# Working through edits to a minibinder for phosphoheptose isomerase

The starting design is an 82-residue minibinder that lays two helices against its target, bacterial phosphoheptose isomerase.

Target sequence: MNTDMRERMKAIAERAFLESIEAKRNLCREGTELLVDMAALLAGAFRENRRLFIFGNGGSAADAQHLAAEFVNRFQLERPPLPALALTVDSSVMTSIGNDFRFDDIFARQLQALAQPGDVAFGISTSGRSPNVVAALRWAREHRVRTIGFCGRARSDMDPHCDLALHVPAALTARIQECHITAGHILCGLVEEMLFGRGTESNP

Starting binder: GRRRRRARERIFREFLEALNRLEDEYMDAEWRIFVDYYSSDDAGDPDAEARYYAELDEAAREYFAESKRQYREFERAWRSAS

A model of the two together, with the target as the first chain:
């Protein structure tokens, strides 16, 4: 690689970092109160022995599994497990569904089997338009399951179905994914602090 | 029976693979548009920036249109395998 090519590659990498930093700065400026509200919703649900169901596709399916594991096991604090489940696919479950199966229903059907009023459905979609995520959130809201969402630009198909929705209007999908996992970790930490941090002397 | 269940499993797996390829292609397109813009002499020019965002919007529209076609094709194949 000649020197000119190397400098161009460095500049491209630096620009990608700068766009990730700017997306996170915007998230910090405009999203921190919302993240506290989401964490309070989750902490409240956990105090009532309700469950969290997380779902998404592709890279967002990996995020769902990652965040569910952090609630079940731990993030920063040593504490009891919290009831979270990623719905991000058992192909055997999907193929056993009868003639009325639609891919839009892949997550909604699992919520129908598992969720109860007061539980939380957490949809993750960088586009905000994933049909199976939207359908699950719609079903949840119609059945008194609380709804939160991570998406990209505002005015997403998810918005009408979320009690709270985080928007990350970055230019590239990869930048949105970076902000989603950052926000997800923040939620885990805030929920742990609300439930188990110092000053939480009341037990339930 | 068992043959119908195997056909449905194949249809479902092929559909998920198609959607994964489509997402990969879309993110590749976003990256190419990004690199081309920030490697150009026009980076920072308002007209070039407007075209850059228009290209990103078009890539997104093509992704969503093709995603809808894949969903419809899957549903037809699934029903035919009933």

On the binder's first helix, F12, F15, L16 and L19 gather around target F103, M27 and E30 meet target T173, and F34 lies against target R15, A16, E19 and L172. The second helix brings Y71 and F74 to target F103, and W78 to target T95 and F101.

All structures and outcomes here are computed predictions, untested by experiment. Each candidate edits the running best, initially the starting design.

## Candidate 1

Problem: Explain whether a binder with F to W at position 34 and R to E at position 61 gains or loses affinity compared with the running best.

Solution: It is predicted to lose a great deal of affinity. Tryptophan enlarges the ring facing target R15 and L172, while glutamate reverses a charge that had no steady target contact. The candidate cannot be placed reliably, so contacts cannot show which edit matters.

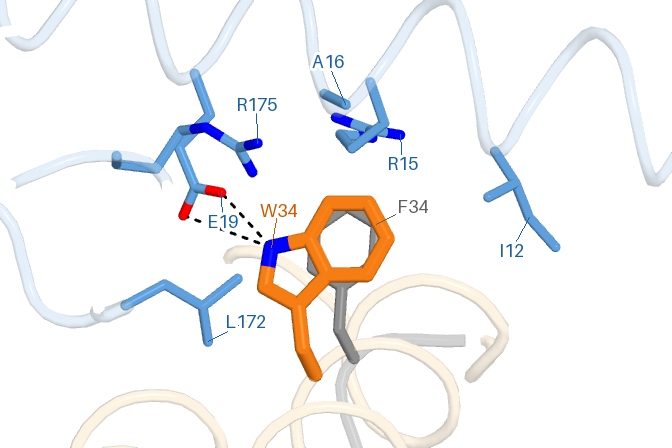
F to W at position 34, with the old side chain gray, the new one orange and target residues, including R15, E19 and L172, blue. Here and below, any dashes link polar atoms that lie close in one sampled model; the text counts only contacts that most of the models share.

## Candidate 2

Problem: If you tried A to K at position 18 and F to W at position 34, what outcome for binding would you anticipate?

Solution: A large predicted decline. The bigger ring now accompanies a long, charged replacement for binder A18, which had no consistent target partner. Again no dependable pose emerges. Both candidates contain W34, but neither tests it alone.

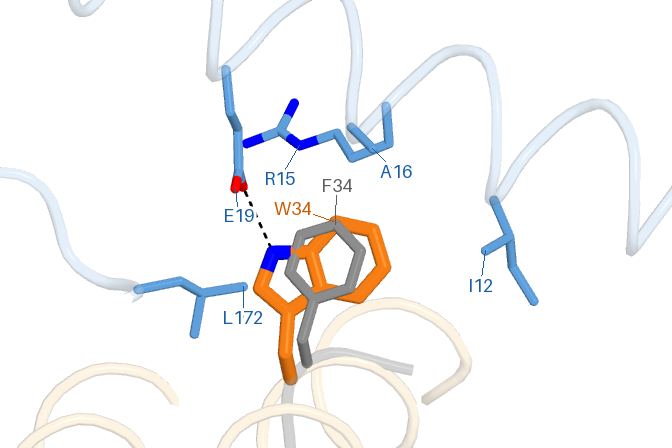
F to W at position 34, beside target I12, R15, A16, E19 and L172.

## Candidate 3

Problem: Any binding penalty from F to I at position 12 and Y to N at position 53?

Solution: Yes, a predicted penalty. Binder F12 touched target S91, M94, F103 and I106, whereas isoleucine reaches only S91. Binder L16 and L19 also lose target F103, suggesting that the large ring supports this hydrophobic cluster. Losing binder Y53's faint contact with target A171 may contribute too.

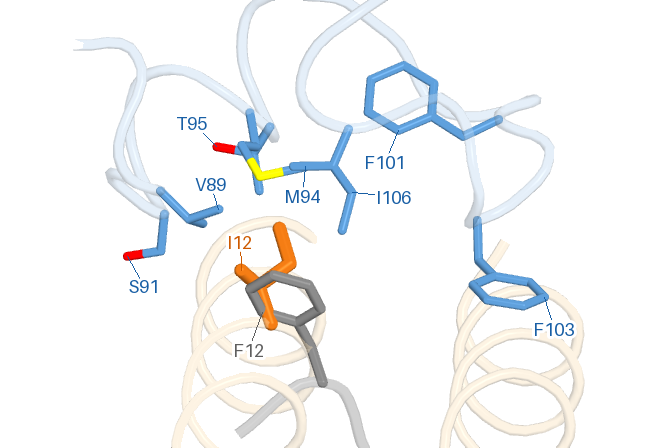
F to I at position 12, with target S91, M94, F103 and I106.

## Candidate 4

Problem: Might you tell me whether F to S at position 34 and Y to R at position 71 make this a weaker binder?

Solution: Yes, much weaker in the prediction. Small, polar serine replaces the ring against target L172, and charged arginine replaces the ring against target F103. Lost aromatic packing is a plausible cause, though there is no trustworthy pose to confirm it.

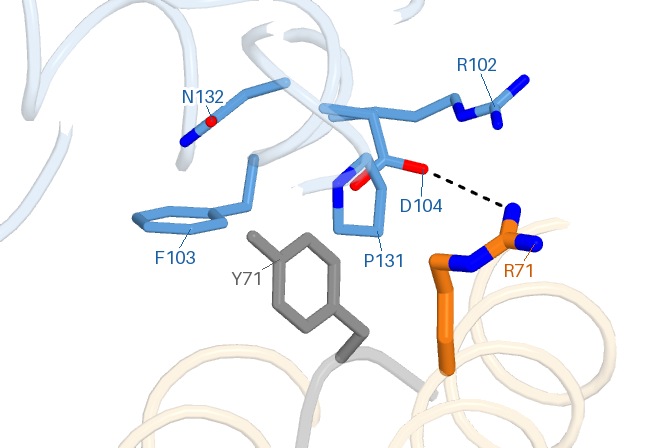
Y to R at position 71, near target F103, D104, P131 and N132.

## Candidate 5

Problem: Could F to T at position 15 and F to W at position 34 give the binder a tighter hold?

Solution: Yes, a tighter predicted hold, and both edits enter the running best. Binder T15 still touches target F103. Binder W34 keeps phenylalanine's partners, reaches target I12 as binder V35 leaves it, and hydrogen-bonds to target E19, which a phenylalanine ring cannot do. Since W34 fared badly in candidates 1 and 2, its value seems to depend on the accompanying residues, perhaps the smaller one at position 15.

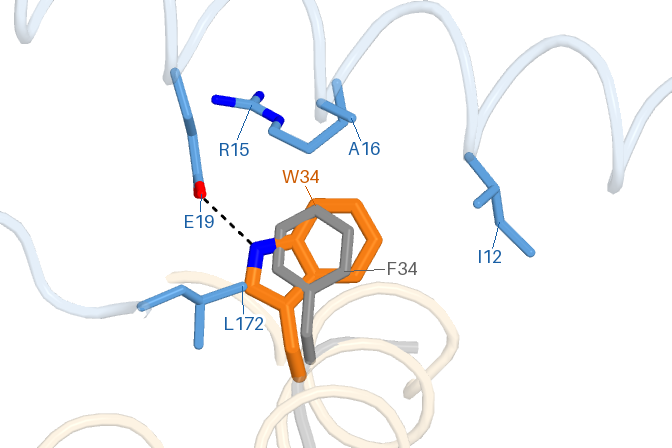
F to W at position 34, among target I12, R15, A16, E19 and L172.

## Candidate 6

Problem: Weaker or stronger: the binder with W to Y at position 34 and D to E at position 42?

Solution: Much weaker, as modelled. Binder Y34 hydrogen-bonds to the backbone of target I12 and A16 but loses target E19. Farther off, binder R8 and W78 lose hydrogen bonds to the target's I97 to N99 loop. Binder position 42 makes no lasting contact either way, so the ring change is the likelier cause.

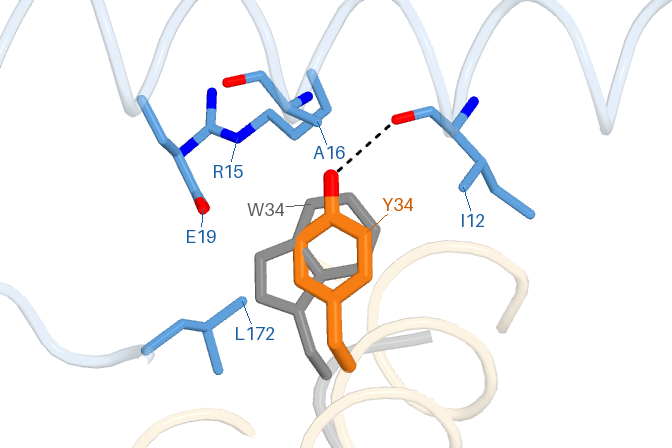
W to Y at position 34, with target I12, A16 and E19.

## Candidate 7

Problem: Explain whether L to E at position 19 and F to M at position 74 raise or lower affinity.

Solution: Predicted affinity falls sharply. Binder L19 rested on target F103, and binder F74 on target F101, R102 and F103. The candidate has no reliable pose. Burying a charge in this oily patch is probably costly, and flexible methionine may replace a flat ring poorly.

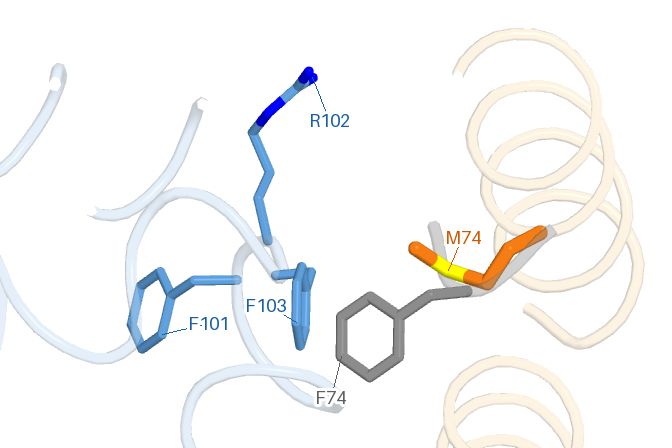
F to M at position 74, beside target F101, R102 and F103.

## Candidate 8

Problem: What would you anticipate for binding from R to M at position 4 and E to D at position 30?

Solution: A steep predicted decline. Binder R4 only grazed target N99, but binder E30 hydrogen-bonded to the backbone and side chain of target T173. Aspartate keeps the charge with one carbon less, so it may fall short. Without a credible pose, that remains an inference.

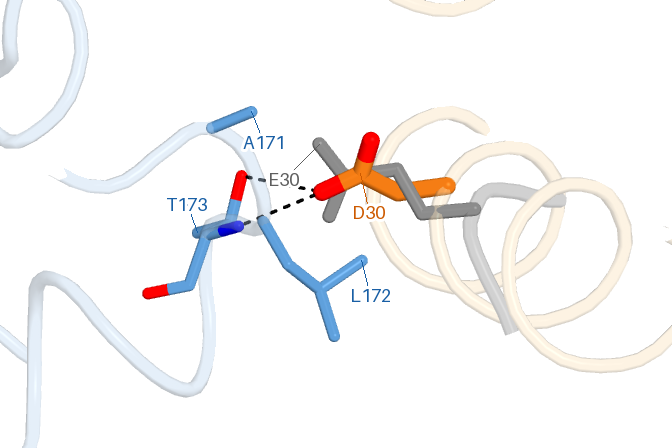
E to D at position 30, near target A171, L172 and T173.

## Candidate 9

Problem: Any binding penalty from M to I at position 27 and Y to V at position 71?

Solution: Yes, a heavy one is predicted. Binder M27 lay against target T173, A174 and Q177, and binder Y71 spanned target F103, D104 and P131. Both replacements are shorter and branch near the backbone, which could cost reach and helix stability. Their placement is too uncertain to tell.

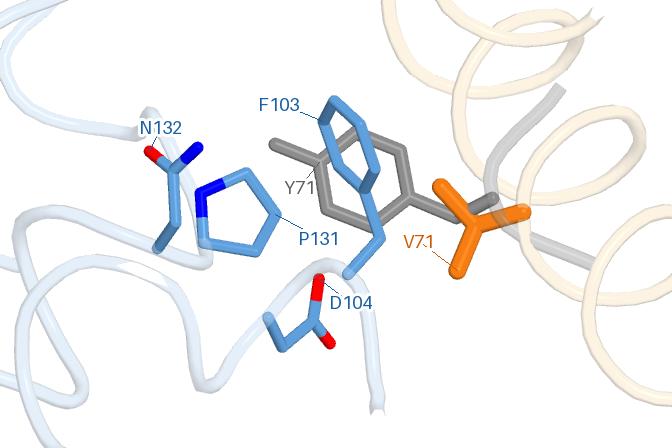
Y to V at position 71, with target F103, D104, P131 and N132.

## Candidate 10

Problem: Could F to H at position 64 and K to L at position 68 tighten the binder's hold?

Solution: Yes, the modelled hold is tighter, and both edits join the running best. Binder H64 keeps target R129 but loses S127. Binder L68 brushes target P131, where lysine had no steady contact, and binder Y71 gains target N132. Histidine may suit these polar surroundings, and leucine may help seat Y71, but their contributions cannot be separated.

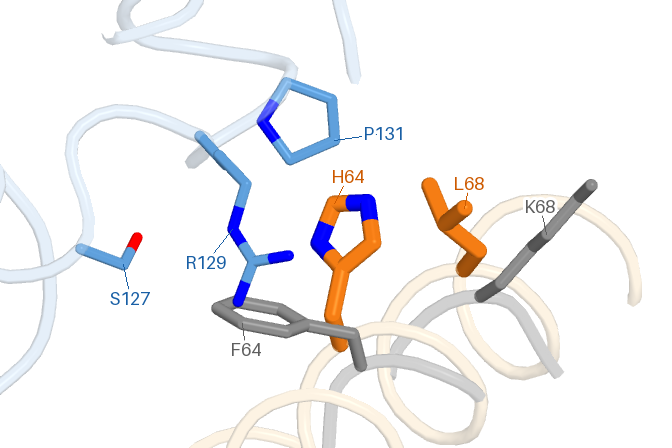
F to H at position 64 and K to L at position 68, beside target S127, R129 and P131.

## Candidate 11

Problem: Would you tell me whether L to I at position 16 and Y to D at position 38 weaken binding?

Solution: Predicted binding is about equivalent, so the running best stands. Binder I16 touches target V89 and F103, as leucine did. Binder D38 gives up tyrosine's packing and hydrogen bond with target E19 but forms a salt bridge with target R15, plausibly an even trade.

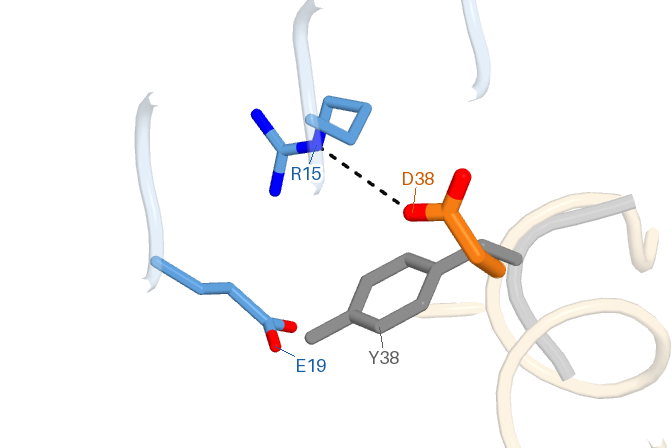
Y to D at position 38, with target R15 and E19.

## Candidate 12

Problem: Weaker or stronger: the binder with R to L at position 8 and E to N at position 75?

Solution: Neither, by prediction, and the edits are not kept. Binder L8 stays against target T95 but lacks arginine's hydrogen bonds to target I97 and N99. Binder N75 retains target R102 and adds hydrogen bonds to target D104 and the F103 backbone. The gains may offset the losses.

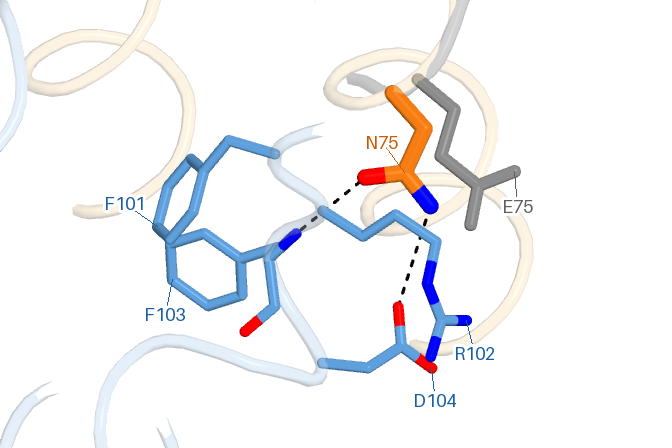
E to N at position 75, near target R102, F103 and D104.

## Candidate 13

Problem: Explain whether the binder gains or loses affinity with N to S at position 20 and E to L at position 30.

Solution: It loses much of its computed affinity. Binder N20 only skimmed target G58, whereas binder E30 made hydrogen bonds to target T173 that leucine's side chain cannot form. That loss is the likelier explanation, although the candidate finds no convincing pose.

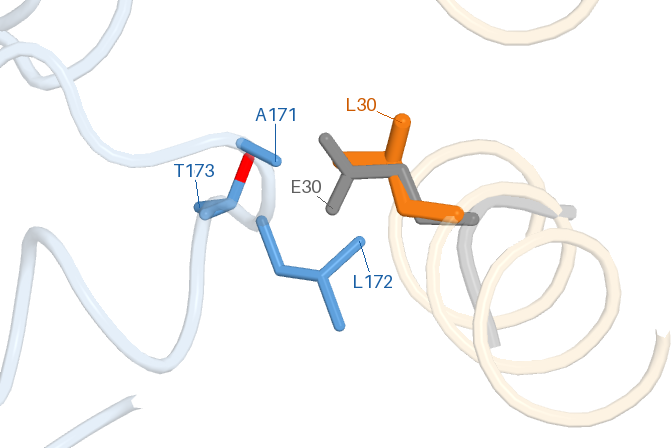
E to L at position 30, overlaid on the earlier design's pose beside target A171, L172 and T173.

## Candidate 14

Problem: If you tried T to F at position 15 and H to F at position 64, what would you expect for binding?

Solution: A large computed decline. The restored phenylalanines still touch target F103 and R129, respectively. However, binder F12 loses target F103, and binder R8 loses target T95 and I97. A bulky residue 15 may crowd the neighboring cluster, consistent with candidates 1, 2 and 5, but position 64 could also matter.

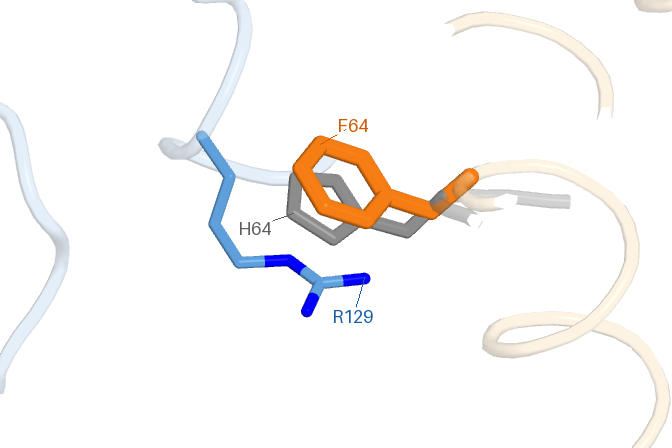
H to F at position 64, beside target R129.

## Candidate 15

Problem: Any binding penalty from E to Q at position 23 and Y to F at position 71?

Solution: Yes, a large predicted penalty. Binder F71 keeps tyrosine's packing partners but, lacking the hydroxyl, loses the hydrogen bond to target N132. Binder Q23 sheds a charge and glancing contacts with target N57 and Q177, while binder R8 leaves target T95. Polar interactions may matter here, though such modest changes do not fully explain the drop.

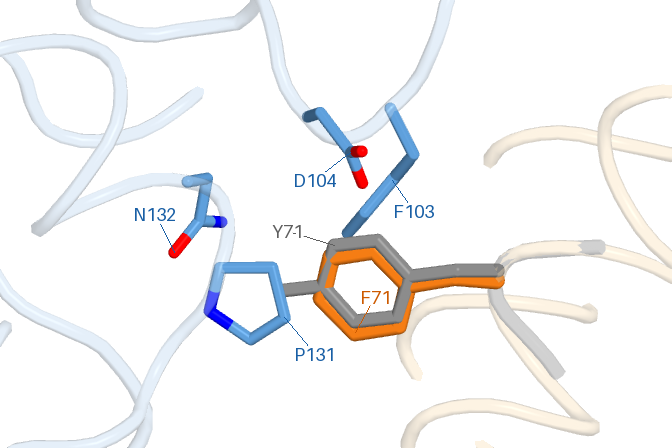
Y to F at position 71, among target F103, D104, P131 and N132.

## Candidate 16

Problem: Might you tell me if E to H at position 30 and H to Q at position 64 make a weaker binder?

Solution: Yes, it is expected to be far weaker. Histidine probably cannot reproduce glutamate's bonding to target T173, in keeping with the aspartate and leucine results. Glutamine also removes the ring against target R129. No reliable pose is available to distinguish these effects.

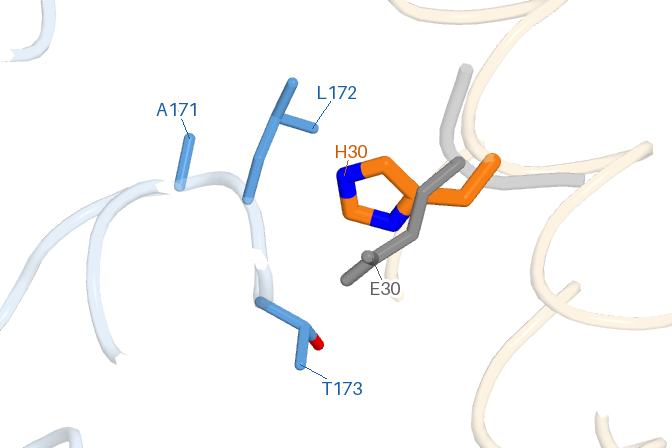
E to H at position 30, superimposed on the earlier design's pose near target A171, L172 and T173.

## Candidate 17

Problem: Could R to N at position 5 and M to L at position 27 give a tighter hold?

Solution: No, the predicted hold is far looser. Binder L27 keeps target T173 but loses A174, and binder N5 lacks arginine's light touch on target T95. Binder R8 loses its packing and hydrogen bonds, although binder F12 gains target T95 and binder W78 gains target D100. As in candidate 9, a branched side chain may fit worse than methionine.

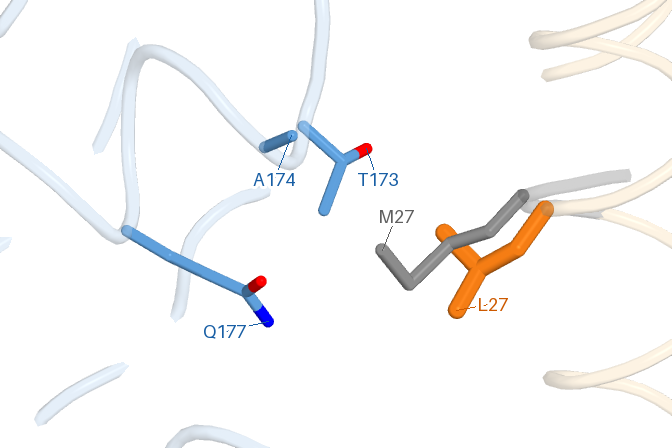
M to L at position 27, with target T173, A174 and Q177.

## What this target wants from a binder

The overall best is candidate 10, predicted to bind far better than the start. It carries F to T at position 15, F to W at position 34, F to H at position 64 and K to L at position 68.

Final binder: GRRRRRARERIFRETLEALNRLEDEYMDAEWRIWVDYYSSDDAGDPDAEARYYAELDEAAREYHAESLRQYREFERAWRSAS

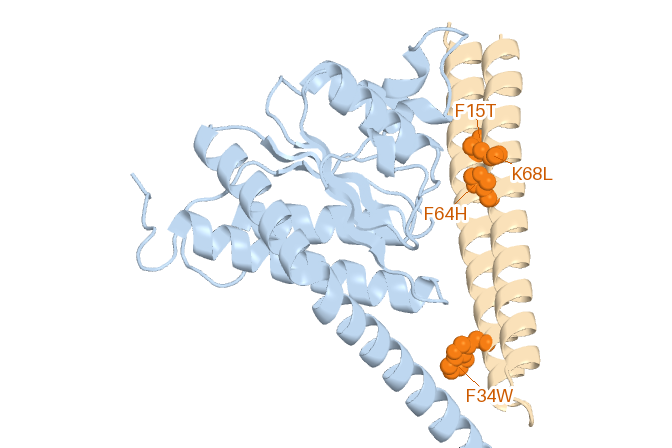
The final complex, with the target pale blue, the binder pale orange and side chains that differ from the start as orange spheres.

Because edits came in pairs, preferences at single positions are inferences. The predictions favor hydrophobic cover for target F101 and F103, supplied by binder F12, L16, L19, F74 and W78, with a small T15 alongside. They also favor side chains that both pack and hydrogen-bond: binder E30 at target T173, Y71 at target N132, and W34, when accompanied by T15, at target E19. Unbranched M27 suits target T173 and A174, while the binder's H64 and L68 pair suits the region around target R129 and P131.

Binder positions 8, 16, 38 and 75 appear more forgiving when contacts are preserved or exchanged. The predictions disfavor shortening or replacing binder E30, branching at position 27, removing the rings at 12, 71 or 74, and putting charge into the cluster around target F103.